Design review of a minibinder against a Bacillota dipeptide epimerase

This site on the dipeptide epimerase from Bacillota posed a problem of mixed chemistry. Nonpolar side chains lay among acidic and basic residues and exposed loop backbone, and a binder covering such a surface has to make up for the water it strips from polar groups. The starting point was a helical minibinder of 80 residues. All structures and binding effects here were computed rather than measured, and may be mistaken.

Target sequence: MIKKVEVFAARLQLKEPFVISYVHLDDMPTILTRIETDKGVVGWGEAVPDQNVTGETWESTYHVIKHVLAPLLINEDPFAVERIHKKFNEKIDGVPSAKAALDIALYDLMGKITGQPVYQLIGGKAHKELQVPRVISIKSPEEMAKDASEFVASGFRNIKIKVGTNAELDIARIRAVREAIGDEVQLRVDANQGWNRMETLKVIRETIACHVDWYEQPVKAHDLRALKEIRALSPCSIMVDEGVHNIYDLVDVIEMRAADMLNIKLMKSGGIYPALALASLAEAAEMPCQVGSMVESAIATMAGAHLAISKSIIHTNEMVGPLMFVKDVANVTYDKDILQLSHKAGLGIEVDEQYVKEITCFSCEIK

Starting binder: MNYYEKKAFRELLREYAEKPYTEATTNDAVRRLARRTGIPLSPANRGRFEYFYPFFAYWNREYRYDYRRRRYYRRYGHYY

Structure prediction before any mutation:
Amino acid sequence: MIKKVEVFAARLQLKEPFVISYVHLDDMPTILTRIETDKGVVGWGEAVPDQNVTGETWESTYHVIKHVLAPLLINEDPFAVERIHKKFNEKIDGVPSAKAALDIALYDLMGKITGQPVYQLIGGKAHKELQVPRVISIKSPEEMAKDASEFVASGFRNIKIKVGTNAELDIARIRAVREAIGDEVQLRVDANQGWNRMETLKVIRETIACHVDWYEQPVKAHDLRALKEIRALSPCSIMVDEGVHNIYDLVDVIEMRAADMLNIKLMKSGGIYPALALASLAEAAEMPCQVGSMVESAIATMAGAHLAISKSIIHTNEMVGPLMFVKDVANVTYDKDILQLSHKAGLGIEVDEQYVKEITCFSCEIK
Amino acid sequence: MNYYEKKAFRELLREYAEKPYTEATTNDAVRRLARRTGIPLSPANRGRFEYFYPFFAYWNREYRYDYRRRRYYRRYGHYY
């Protein structure tokens, strides 16, 4: 039975600024959760809210967990994830990042109680390994090409670049990066809602020889009509991200045939449990998935990794947050571009609780 | 085109980069696309293949232009 929940509002320092079409970040605000049972077993979770995606802020997420969600867990069975999510959804609409923080902690708890890594609880390994990409912020074409070349030289076979500011400049960015990394490296392009329909079609047409593997969220999240038209006219795959949070959004996208691929994020779904339903529905629609992230610590990154390795329909991932921080709350091991997923129970990480205290701006305890 | 059909199409663009653009090579490419996707060349699927012919002709020319430019850049270190 759950005895206590602790919530930590913290900030992680980035090695360099993270820049996409709608935001410039010098650090990453995060909400960490710690759930303890009456037998002293501890599970860790994390929320990384993005106000431009789910409307959640760092401060609002902390208070929703503190006042609304965490109290519902006291004296609850950590294995009752279906009932717990039903309680959450009955109590407050939306707030998927806040719900994810507790869901992830419940899976860490279930893994530790059963002595199993989380992936064994959700299907076992469907993949041999997880190759992770490197994500390159918006810069000049020359700077992005240099960054990409250096990542490839260090052993990364998958590159994701951020674009979405100016179509002509973005074409130059895509071409410069592809030229620098050669034809054998996977190249993903993410506009983060930064283009309109005509700009998207222009960019795709003028970068066809760059054989971009997919274009992610080219238009505004709400503009499913434009996304549908782009998908139908594009010979290259279109991935939806900001436009799909939950299973209800995915039903709409499938019915409209608005995308070819889905980016699953635990911060959009409300955690691992709801993400499993997304993966199953996407599989039925023959829609390959990625497990992405909001640039998360070791905690949410490993939660995403356990999900990504467990489902055949999840072809790719963005499990790279730990590579982007000066220091993280737990160790995550990469062998070049392969994320090491241990057989240890739960998320398979040991959280540095002293460091969590050092980076915490404010916290609470719910009993 | 769904994800798998688009993937097969892009692979064919690469395979045909060095081949002449003719009716024979275009028909060969469409036949290969049908085999890779498992979509039979039949009246029920006519609409899918009718969309492929103009896409293949257009995108093949654009692909070849950029492909040759990129090969020149790699060899000589600049574009013309």

In the starting model, binder helix 1 lay against the target loop around P235, while helix 3 ran across target I208 and A209 toward E179 and D183.

Step 1 was T37→V, and the variant's affinity was estimated to be far higher than that of the starting design. Neither side chain at this helix 2 position made steady contact with the target. Elsewhere, new hydrogen bonds reached the target backbone, from binder R10 to P235 and from binder D66 to I208 and A209. Replacing a hydroxyl with a methyl may have settled the binder's own packing and so helped indirectly. This variant became the running best.

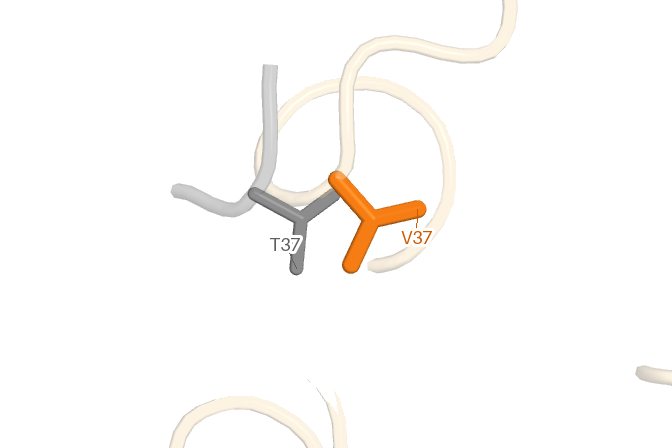
T37→V, with the old side chain gray and the new one orange; target residues, blue in other close-ups, are too distant to be drawn. The close-ups each come from a single predicted structure, whose polar contacts are dashed; the text follows the consensus of the predictions, so the two can differ.

With F55→Q in place in step 2, the binder was predicted to roughly match the running best. The phenylalanine on helix 3 had rested against target L233 and P235, whereas glutamine found no steady partner, and binder W59 also lost its contact with target I204. The ring's nonpolar contacts apparently added little. The change was not kept.

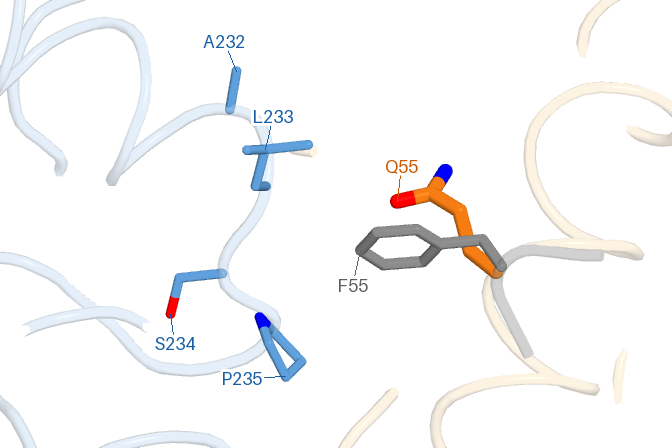
F55→Q beside target L233, S234 and P235.

Step 3 combined K6→E/Y79→W, and the complex was expected to be far less stable. Binder K6, on helix 1, had formed a salt bridge with target D260 and hydrogen bonds to the backbone of R231, S234 and C236; Y79, in the binder's tail, had touched target R175. The variant could not be placed reliably on the target. Glutamate cannot donate those hydrogen bonds and would repel D260, making it the likelier cause, although it was not tested alone. Both changes were dropped.

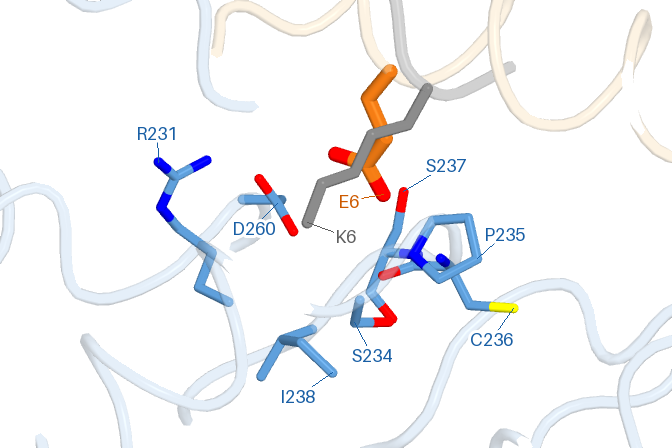
K6→E, with the variant laid onto the earlier pose, near target R231, S234, C236 and D260.

The affinity of the Y4→A/R69→K variant in step 4 was estimated to be far below that of the running best. Binder Y4 had packed against target E286 and H315, and binder R69 had sat near the like charge of target R175. No dependable binding arrangement emerged. Lysine preserved the charge while alanine removed a whole ring, so suspicion fell on position 4, without proof. Neither change was retained.

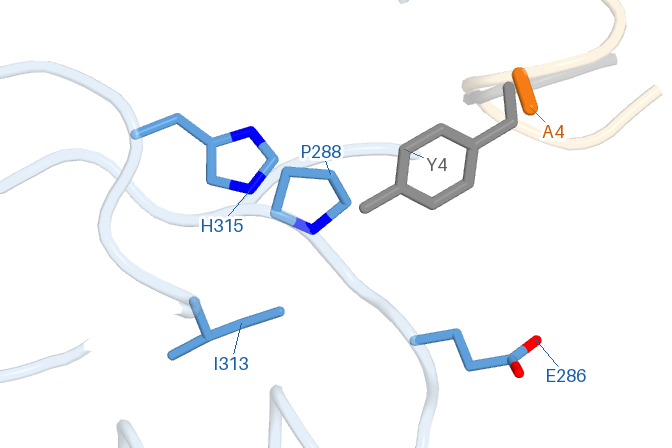
Y4→A near target E286, P288 and H315.

Carrying E62→D in step 5, the binder was predicted to underperform the running best. Both acids, on helix 3, lay against target R205, so the contacts did not explain the loss. Glutamate stayed.

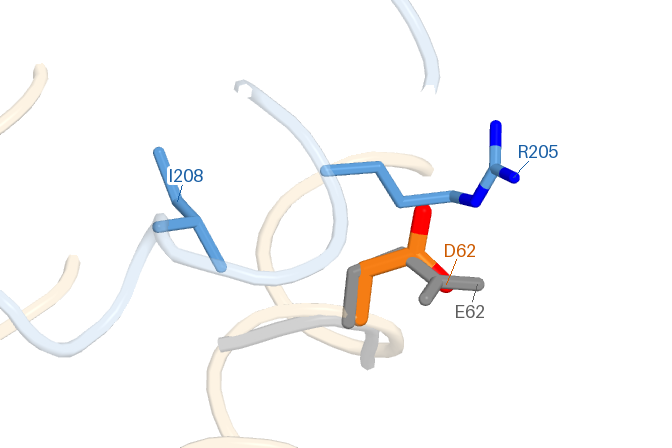
E62→D with target R205 and I208.

Step 6 introduced Y79→A, and the modelled complex was about as stable as before. The tail lost its contact with target R175, while binder R69 came to rest on that arginine and binder R14 gained a hydrogen bond to target H211. The tyrosine seemed dispensable, but the running best stood unchanged.

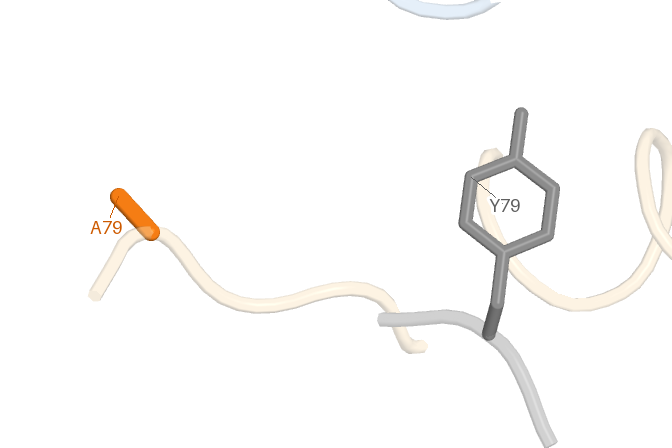
Y79→A, with the old binder laid onto the new pose and no target residue near enough to draw.

For W59→Y/D66→N in step 7, estimated affinity was far lower than that of the running best. Binder W59 had spanned target I204, R205, I208 and P235. The binder shifted, and the tyrosine instead met I208, A209 and H211, hydrogen bonding to the histidine. Binder N66 kept neither the aspartate's salt bridge to target R175 nor its hydrogen bonds to the target backbone. Either change could have contributed, and both were discarded.

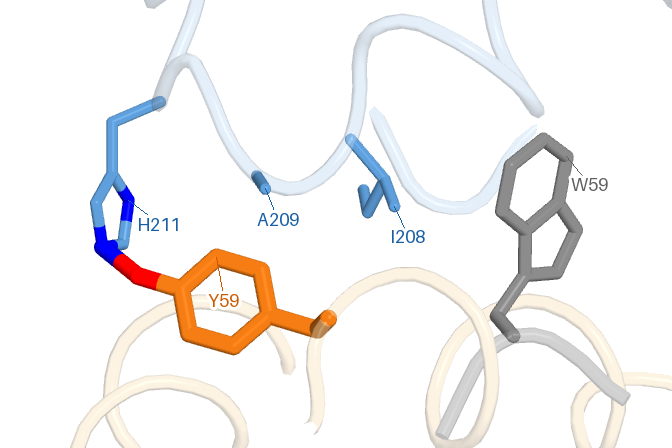
W59→Y, with the old binder laid onto the new pose, beside target I208, A209 and H211.

With W59→V alone in step 8, the binder was predicted to fall far short of the running best. Valine reached only target I208 and A209, and the binder moved again, its R10 leaving target P235 and C236 for a salt bridge with D213. The broad indole probably bridged the target's helix and loop in a way that neither smaller residue could. Tryptophan was retained.

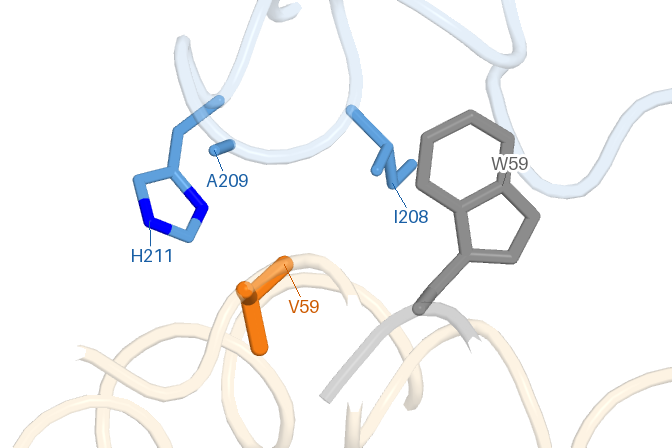
W59→V near target I208, A209 and H211, with the old binder laid onto the new pose.

Once the binder acquired Y4→I/Y79→F in step 9, the complex was expected to be much less stable. The model gave no trustworthy placement, so the fate of the contacts with target E286, H315 and R175 was unknown. Since position 79 had tolerated alanine, the result again pointed toward binder Y4, where a branched aliphatic side chain might be a poor substitute for a flat ring. The pair was set aside.

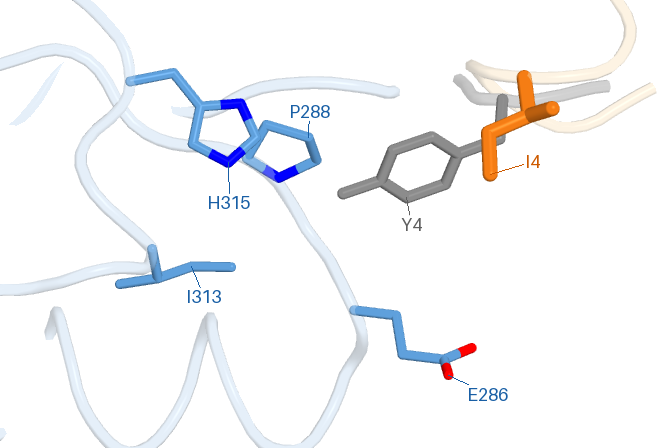
Y4→I alongside target E286, P288 and H315.

Step 10, R70→V, gave an estimated affinity below that of the running best. The arginine on helix 3 had formed salt bridges with target E179 and D183 and a hydrogen bond to the backbone of A209. Valine only grazed E179, presumably lacking both the reach and the charge for this acidic patch. Arginine stayed.

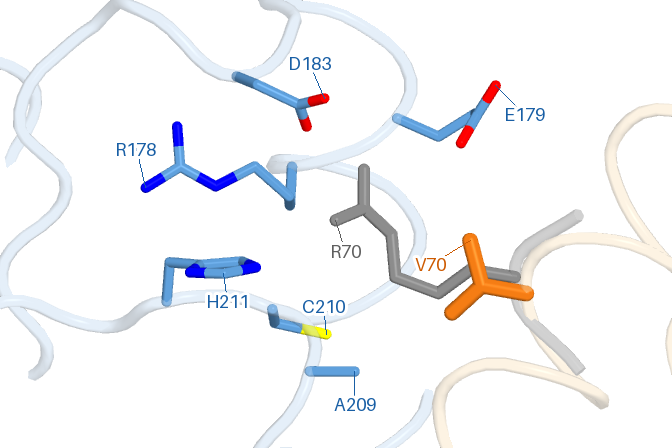
R70→V with target E179, D183, A209 and C210.

With D66→Y in place in step 11, the binder was predicted to outperform the running best. It gave up the salt bridge to target R175 and the hydrogen bonds to the backbone of I208 and A209, and the new ring lay against target R205, E206 and I208. Broad packing may have been worth more than polar bonds from a carboxylate, which is costly to remove from water. The change was carried forward alongside V37.

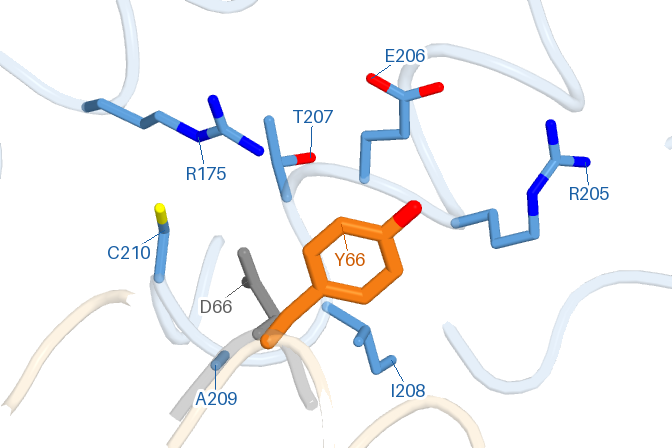
D66→Y among target R175, R205, E206, I208 and A209.

Step 12 brought Y63→D, and the computed complex was far less stable. The helix 3 tyrosine had covered target I208, A209 and H211 and hydrogen bonded to H211; aspartate kept only the I208 contact. Binder K6 and R10 also lost hydrogen bonds to the backbone of target C236 and P235, respectively. A short, charged group probably suited this largely nonpolar patch poorly, and it was rejected.

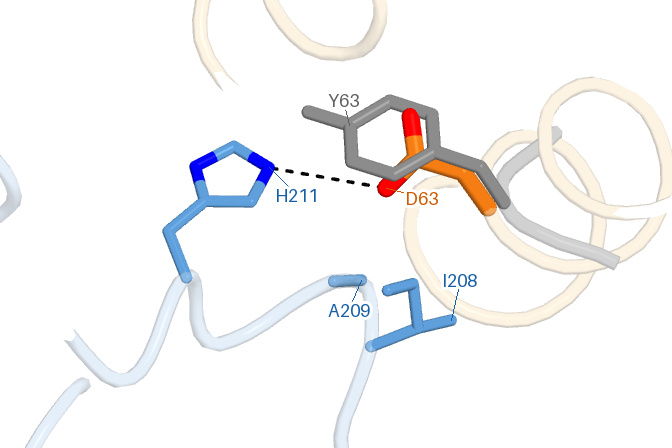
Y63→D beside target I208, A209 and H211.

The A34→M/E62→Y variant of step 13 had a higher estimated affinity than the running best. Position 34, on binder helix 2, made no steady target contact before or after, and Y62 lay on target R205 as the glutamate had. Binder W59 regained the contact with target I204 that it had lost in step 11, while binder Y66 left target I208. A ring may suit the arginine's flat charged group, or methionine may have improved the binder's core; the credit could not be divided. Both changes entered the running best.

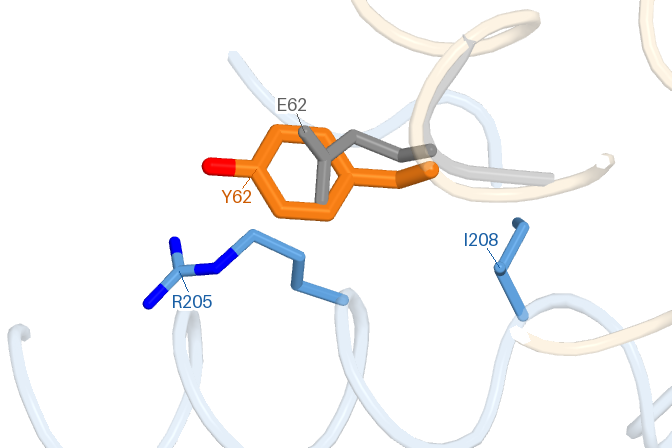
E62→Y with target R205 and I208.

With Y67→L in step 14, the binder was predicted to be about level with the running best. Both side chains, on helix 3, merely brushed target A209, consistent with a peripheral position. The change was not adopted.

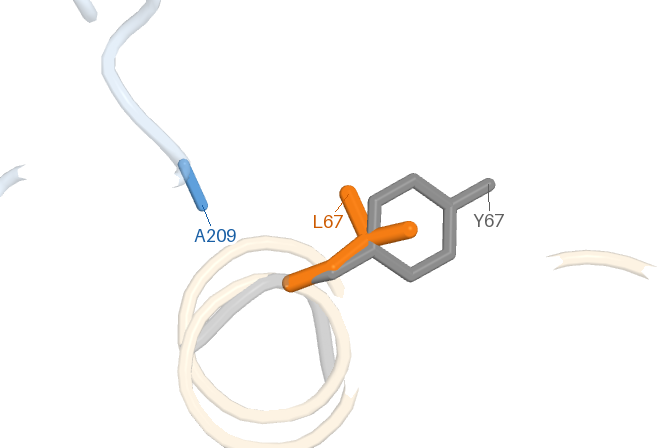
Y67→L next to target A209.

The best design overall came from step 13, carried A34→M/T37→V/E62→Y/D66→Y, and was predicted to bind far better than the start.

Final binder: MNYYEKKAFRELLREYAEKPYTEATTNDAVRRLMRRVGIPLSPANRGRFEYFYPFFAYWNRYYRYYYRRRRYYRRYGHYY

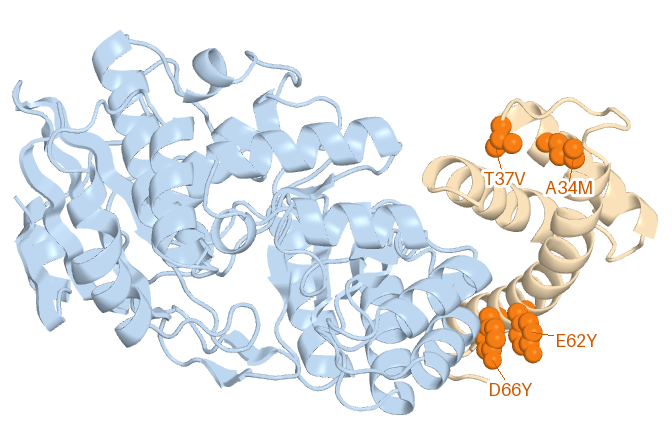
The final complex, with the target pale blue, the binder pale orange and side chains that differ from the start as orange spheres.

The predictions favored large aromatic side chains along binder helix 3: W59 spanning target I208 and P235, Y63 against I208 and H211, and Y66 on R205 and E206. They also favored long, positive side chains at the acidic sites, namely binder R70 at target E179 and D183 and, on the evidence of a paired change, binder K6 at target D260 and the nearby backbone. Away from the interface, binder V37 was preferred to threonine, while M34 and the interface residue Y62 were supported only together. Binder Y4 seemed worth keeping, although it was never changed alone and was not among the final contacts. Binder positions 55, 67 and 79 tolerated the single changes tried. The predictions argued against shrinking position 59, placing aspartate at 62 or 63, and trading the arginine at 70 for a short nonpolar residue.